The target was GL20290 from the obscura group, possibly a single domain of that protein: MKGIHESIVVAVKSGEFFLGIRQTLRTLNRGEAKLVVIASNIPTIMRIKLEQSAAIAKVRIQNYGGTNKELGIACGKSFRVSSLAITDAGDSDILGPPSAYN

The starting design was a 72-residue minibinder: SYSEEEKKRLMKEYEVAKDIFDDLAEKLGVDFESFSKDQRLIVWGTFLDYLKEYPGLSDEDIAKKVVKEYLQ

A model of the two together, with the target as the first chain:
């Protein structure tokens, strides 16, 4: 299975990550982020801030394609997740080429 | 993409939107001090987006929409 949802589930179970806008920005600013994943309904102001920080850090942003409710489920959480930073992919293929996910 | 001037304007709008939302949320009986910091950022940003997306709705109706969507 190569879908983005499954790859996030594997990354969260086996890797290292931080959830939420503040932690994502902090992780980018510290140079620790390997990938940023964002939900489709992330607020515009927050997306702009994340894009700016990710560009400085030379980290790509992966669109999840689903809402922050669905991304929360992928992360195994009962709360909404608008963004996350991956610092270690673990067993997942999440750091692969963007075309692998559409 | 957003020019630097557009980003500055959006940041100013965001600061105003936060104050408007907080006043409306208090009127609605929402205890926003119980929100995580991340949750506050999300609801403020969403409120600003919806102000632009739903110009025919009152600020109070938009605030209710955001509260229902995020805070149930």
């Amino acid at each position: 299975m190569k879908g983005i949802h499954e790859s996030i589930v594997v990354a969260v179970k086996s890797g290292e990550f931080f959830l939420g806008i503040r932690q994502t920005l902090r992780t980018l600013n510290r140079g620790e982020a390997k990938l940023v994943v964002i939900a489709s309904n992330i607020p515009t102001i927050m997306r702009i801030k994340l894009e700016q920080s990710a560009a400085i850090a030379k980290v790509r942003i992966q669109n999840y394609g689903g809402t922050n409710k669905e991304l929360g489920i992928a992360c195994g959480k009962s709360f909404r997740v608008s963004s996350l930073a991956i610092t270690d992919a673990g067993d997942s293929d999440i750091l692969g080429p963007p075309s692998a996910y559409n | 993409s957003y020019s630097e001037e557009e980003k500055k304007r959006l940041m100013k709008e965001y600061e105003v939107a936060k104050d408007i939302f907080d006043d409306l949320a208090e009127k609605l009986g929402v205890d926003f001090e119980s929100f995580s910091k991340d949750q506050r950022l999300i609801v403020w940003g969403t409120f600003l987006d919806y102000l632009k997306e739903y110009p025919g709705l009152s600020d109070e109706d938009i605030a209710k929409k955001v509260v229902k969507e995020y805070l149930q």

The site combined helical residues of the target (Ile21, Arg22, Thr44, Ile45, Met46, Ile48, Lys49, Asn68) with nearby loops (Gly20, Pro43, Arg80, Ser82). All structures and outcomes here came from structure prediction, and none was measured in a laboratory.

The binder's Tyr2 and its first helix, through Lys7, Leu10, Met11 and Tyr14, covered the largely hydrophobic stretch from target Thr44 to Lys49. Its second helix brought Lys37, Asp38, Leu41 and Ile42 to the area around target Ile21 and Arg22, while Asp49 hydrogen-bonded to target Thr44. From the third helix, Glu69 and Tyr70 reached target Arg80 and Asn68. Each variant was built on, and compared with, the best design so far, called the reference.

The first variant combined Lys7→Ala and Ile42→Ala and was predicted to bind worse. Lys7, in the first helix, had rested against target Ile48, and alanine made no lasting contact. Ile42, in the second, had packed against target Ile21, Pro43 and Ser82, whereas alanine only grazed Pro43, Met46 and Ser82. Binder Tyr14 and Leu41 also lost hold of target Met46. New contacts, including a salt bridge from binder Glu69 to target Arg80, did not compensate. Lost nonpolar packing was the likely cause, though the two mutations could not be separated.

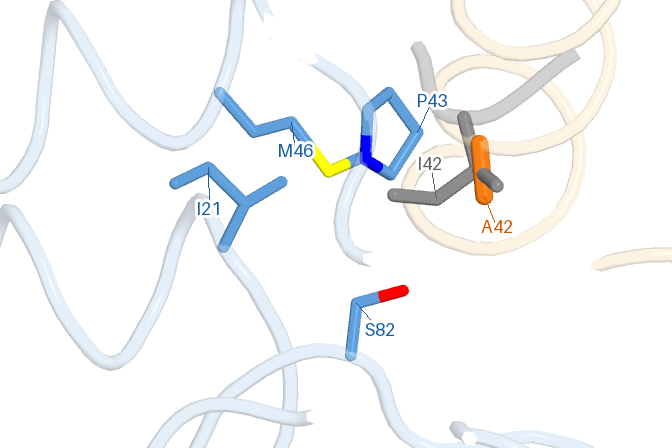
Ile42→Ala beside target Ile21, Pro43, Met46 and Ser82, with the old side chain gray, the new one orange and target residues blue. Only one of the repeated predictions is pictured each time, with dashes for its possible hydrogen bonds; a bond that most other predictions lack is treated as absent in the text.

Met11→Phe together with Asp38→Glu outperformed the starting design in silico. Phe11 kept methionine's contacts with target Ile45 and Lys49 and added Ile48, as a broad aromatic ring might on a hydrophobic helix face. Glu38, like the aspartate, lay against target Gly20 and Ile21 and hydrogen-bonded to the backbone of Ile21 and Arg22. These residues begin a helix, where exposed backbone NH groups welcome a carboxylate. Binder Ile42 lost its contact with target Ser82. Neither mutation could be credited alone, and both entered the new reference.

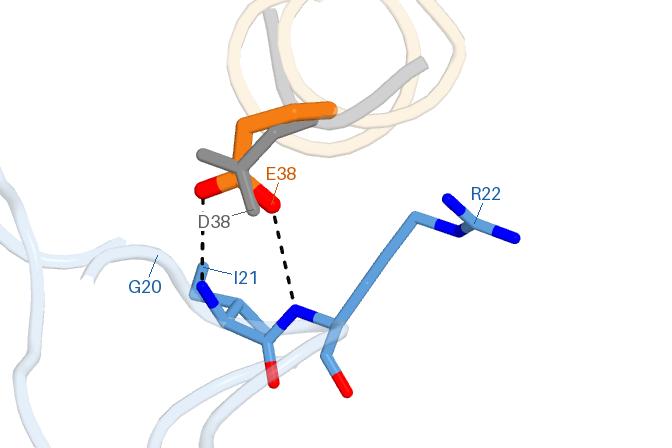
Asp38→Glu with target Gly20, Ile21 and Arg22.

Pairing Lys27→Ala with Lys37→Glu was predicted to impair binding severely. Lys27, in the first helix, had no steady contact with the target, and neither did its replacement. Lys37 had leaned on target Arg22 despite their like charges, so glutamate might have seemed a natural partner. Instead the binder shifted, Glu37 made no lasting contact, and binder Leu41 also came away from Arg22. The reference was kept.

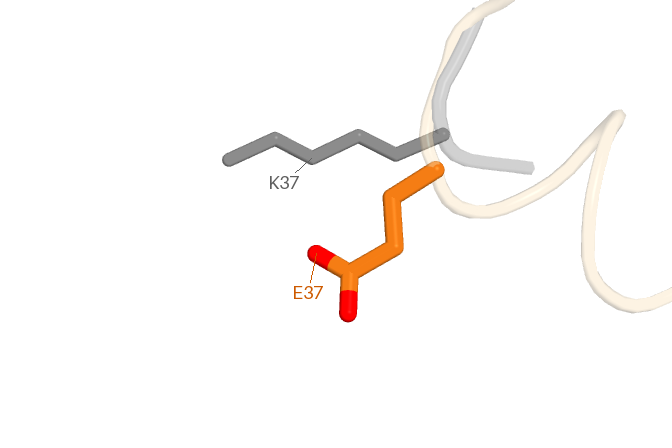
Lys37→Glu, with the old binder laid onto the new pose and no target residue near enough to draw.

Lys37→Glu on its own left predicted binding about the same. This time Glu37 packed against target Arg22 and formed a salt bridge with it, but binder Leu41 again lost that arginine. The charge pair may simply have offset the lost packing, and it was not adopted. By inference, the previous variant had suffered from Lys27→Ala or from the combination.

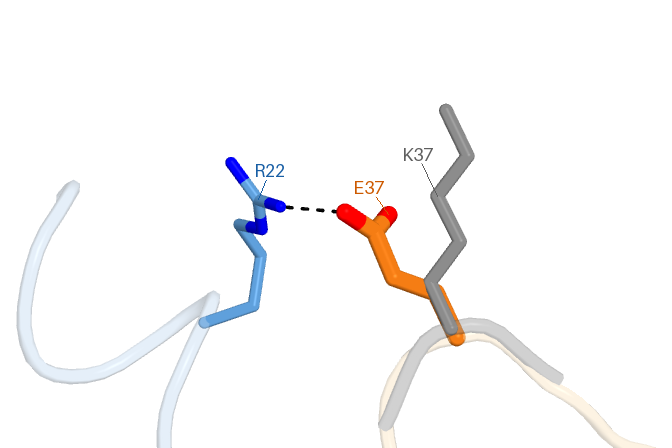
Lys37→Glu next to target Arg22.

A variant carrying Ile42→His and Glu69→Asn underperformed badly in silico. The binder could not be placed with confidence, so there were no new contacts to read. In the reference, Ile42 sat against target Ile21 and Pro43, a nonpolar spot that a polar imidazole might suit poorly. Glu69 only brushed target Asn41 and Arg80, but asparagine removed a negative charge near that arginine. Either mutation could have been responsible.

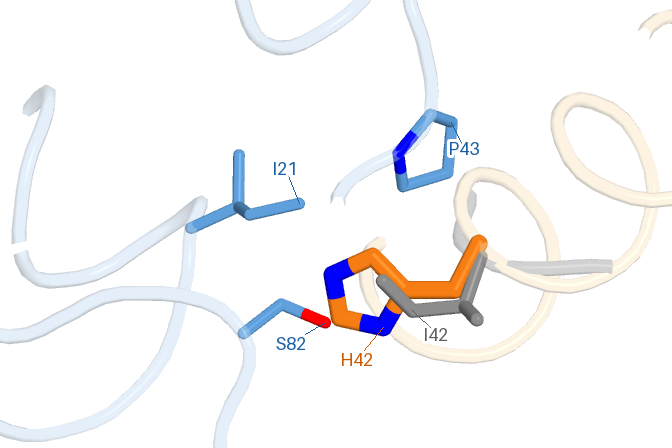
Ile42→His laid onto the reference pose, with target Ile21, Pro43 and Ser82.

With Glu13→Leu, the binder was predicted to bind far worse, and its position on the target became uncertain. Glu13 belonged to the first helix and had no steady contact with the target, so the contacts did not explain the result. Trading a charge for a hydrophobic group might have affected the binder's own structure.

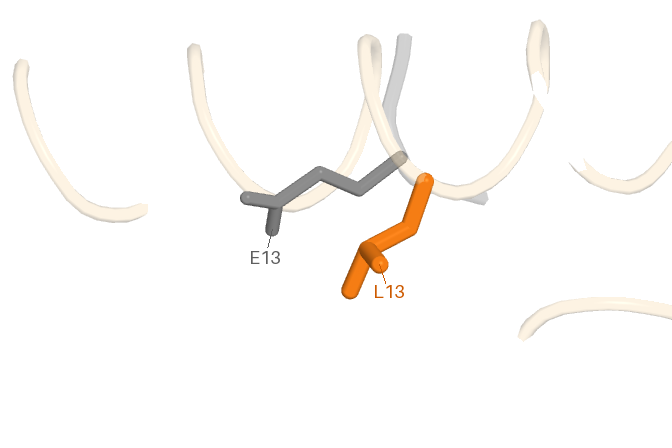
Glu13→Leu, with no target residue close enough to show.

Lys7→Tyr plus Glu69→Leu was predicted to impair binding greatly, leaving no reliable model of the complex. Tyrosine put a rigid ring where a flexible lysine had lain along target Ile48. Leucine put a hydrocarbon in place of the carboxylate near target Arg80. Both were plausible liabilities, and this variant could not distinguish them.

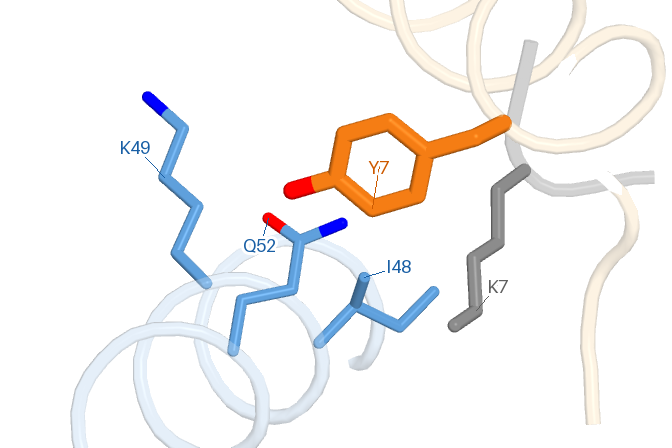
Lys7→Tyr superposed on the reference pose, near target Ile48, Lys49 and Gln52.

The mutation Ile62→Val, in the third helix, underperformed the reference by a wide margin in silico. Ile62 made no lasting contact with the target, yet removing one methylene group left the binder without a dependable placement. The interface offered no explanation, although looser packing among the binder's helices was one possibility.

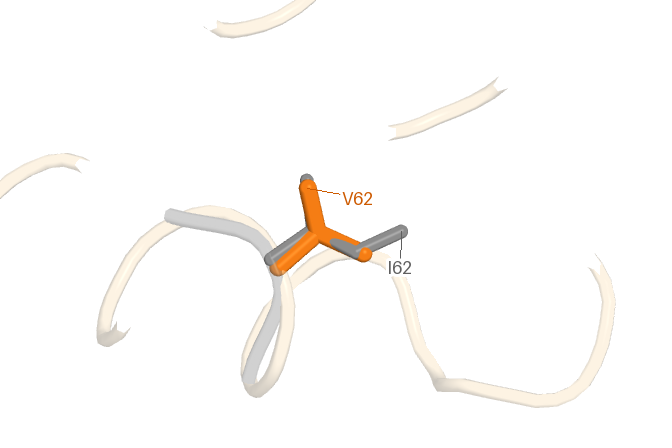
Ile62→Val on the reference pose, with no target residue in drawing range.

Glu53→Gln made little difference to predicted binding. Neither side chain, at this position in the second helix, engaged the target steadily, and the charge appeared dispensable. The reference kept its glutamate.

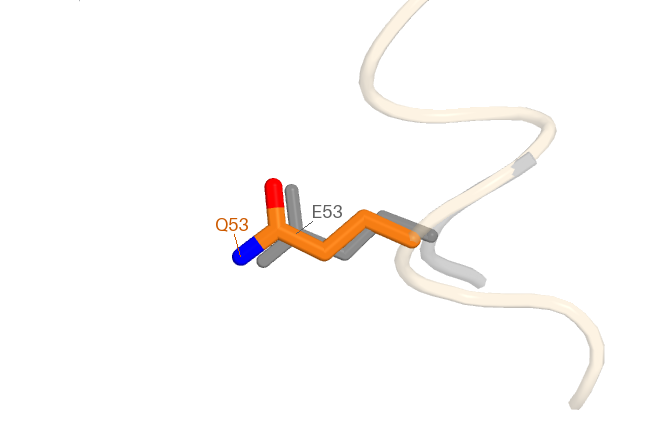
Glu53→Gln, too far from the target for any of its residues to be drawn.

For Glu69→Gln, the prediction was much worse binding, with no trustworthy pose. Glutamine has nearly the shape of glutamate but lacks its charge. Although Glu69 touched target Asn41 and Arg80 only lightly, the result suggested that attraction to the arginine mattered, since charges can act without close packing.

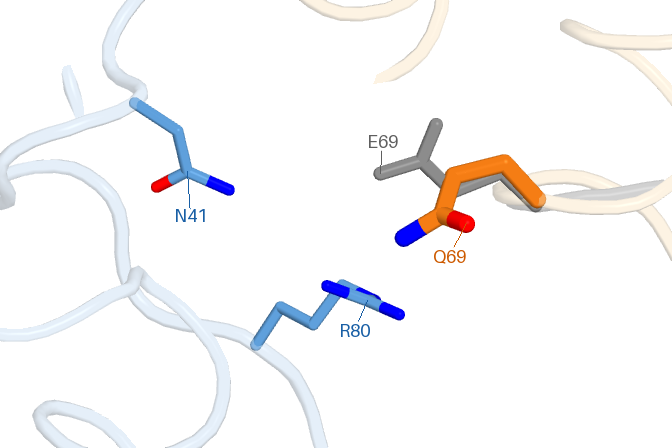
Glu69→Gln overlaid on the reference pose, beside target Asn41 and Arg80.

Glu69→Ser fell far below the reference in silico, and again the complex was uncertain. A small hydroxyl side chain offered neither the reach nor the charge of glutamate toward target Arg80. Asparagine, leucine, glutamine and serine at this position all removed the carboxylate, the simplest common explanation, though only the latter two were tested alone.

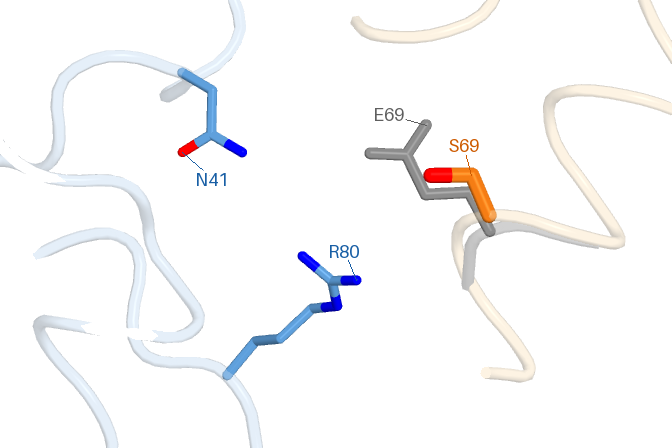
Glu69→Ser placed on the reference pose, with target Asn41 and Arg80.

Introducing Glu38→Arg was predicted to impair binding drastically. Glu38 had accepted hydrogen bonds from the backbone of target Ile21 and Arg22, while the variant yielded no credible pose. Arginine donates hydrogen bonds rather than accepting them, and it would bring positive charge to the positive end of a helix dipole, beside target Arg22. That mismatch probably accounted for the loss.

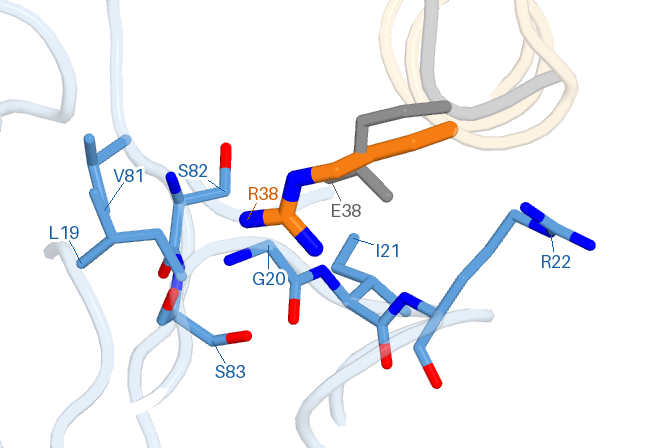
Glu38→Arg on the reference pose, among target Leu19, Gly20, Ile21, Arg22, Val81, Ser82 and Ser83.

Glu33→Pro was predicted to improve binding. Position 33 lay in the loop between the binder's first and second helices, and neither residue had a steady contact with the target, so no direct interaction explained the gain. Proline restricts the backbone and may have steadied the loop leading toward binder Lys37 and Glu38. This variant became the reference.

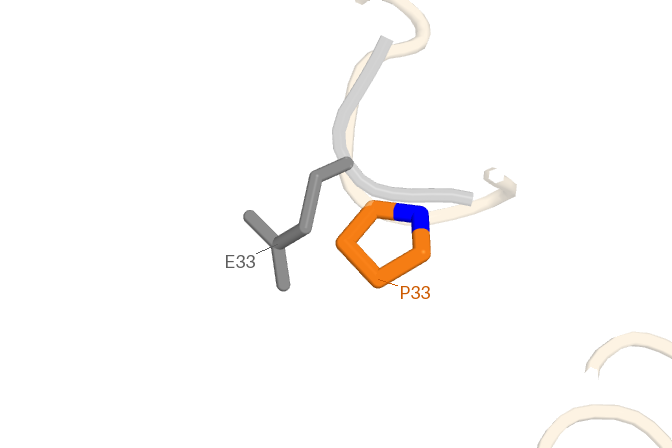
Glu33→Pro, with no target residue near enough to appear.

The double mutation Glu38→Leu and Thr46→Ala underperformed heavily in silico and could not be positioned reliably. Leucine might still pack near target Gly20 and Ile21, but its side chain could not make the glutamate's hydrogen bonds to the target backbone. Thr46, further along the second helix, had only skimmed target Pro43. The lost carboxylate was the stronger suspect, although a contribution from Thr46→Ala was not excluded.

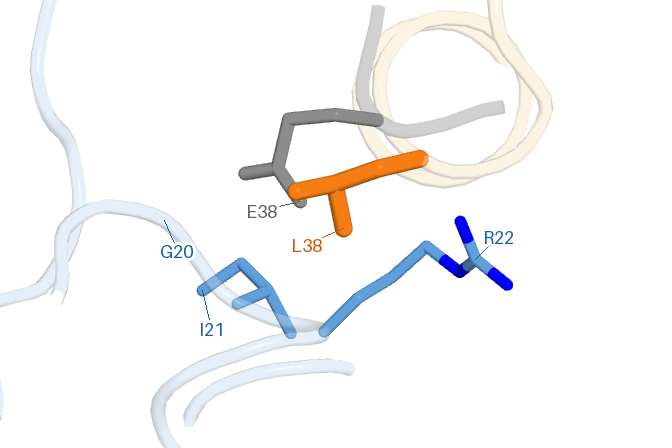
Glu38→Leu laid over the reference pose, with target Gly20, Ile21 and Arg22.

The Glu38→Lys variant was predicted to bind much worse, with no convincing arrangement on the target. Like arginine, lysine reversed the charge and offered no acceptor to the backbone of target Ile21 and Arg22. Every residue tried here fitted one inference: the acidic side chains could cap this end of the target helix, and the others could not.

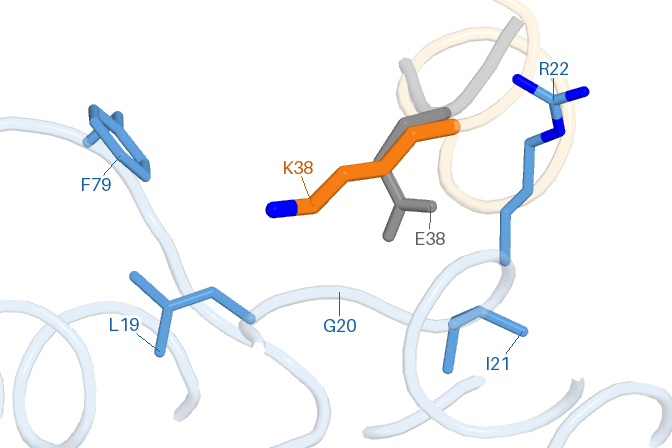
Glu38→Lys on the reference pose, near target Leu19, Gly20, Ile21, Arg22 and Phe79.

Gly45→Lys was predicted to impair binding sharply, and no well-defined complex emerged. Gly45, in the second helix, had lain just within touch of target Pro43 and Ile45. Its light contact may have reflected a close approach with no room for a side chain. A long, charged lysine would probably have crowded this nonpolar surface, and the mutation was not retained.

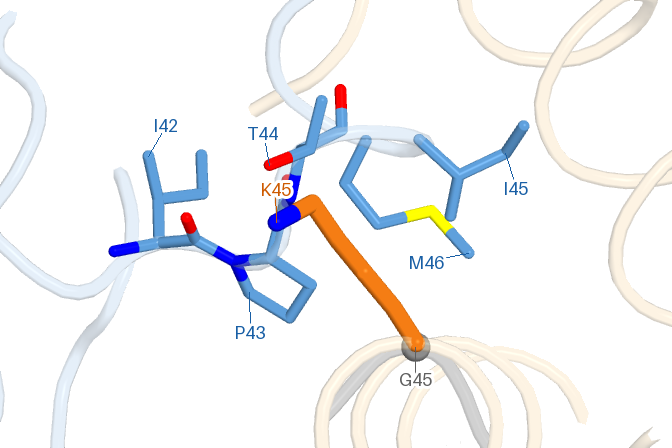
Gly45→Lys superposed on the reference pose, with target Ile42, Pro43, Thr44, Ile45 and Met46.

The best design overall carried Met11→Phe, Glu33→Pro and Asp38→Glu. It had a confidently modelled interface and was predicted to bind far better than the starting design: SYSEEEKKRLFKEYEVAKDIFDDLAEKLGVDFPSFSKEQRLIVWGTFLDYLKEYPGLSDEDIAKKVVKEYLQ

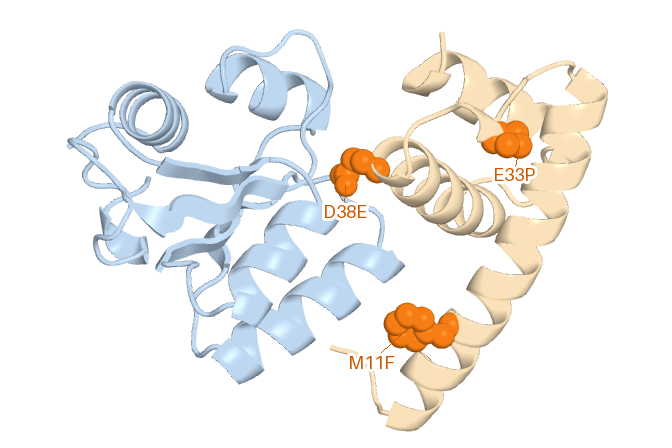
The final complex, with the target pale blue, the binder pale orange and the side chains that differ from the start as orange spheres.

Taken together, the predictions favored nonpolar cover for target Ile45, Met46, Ile48 and the side chain of Lys49, supplied by binder Tyr2, Lys7, Leu10, Phe11, Tyr14 and Leu41. They also favored hydrophobic Ile42 against target Ile21 and Pro43, and glycine over lysine at binder position 45. The clearest polar preference was for an acid at position 38, facing the backbone of target Ile21 and Arg22, and for glutamate at position 69, near target Arg80. Binder Asp49 and Tyr70 held hydrogen bonds to target Thr44 and Asn68, but were never varied. Position 37 accepted either charge, and a salt bridge there brought no predicted gain.

Away from the interface, the predictions favored proline at binder position 33, keeping Glu13 and Ile62, and caution about replacing Lys27. They argued against positive charge at position 38, neutralizing position 69, shortening Lys7 and Ile42 together, and assuming that a residue with little target contact was free to change.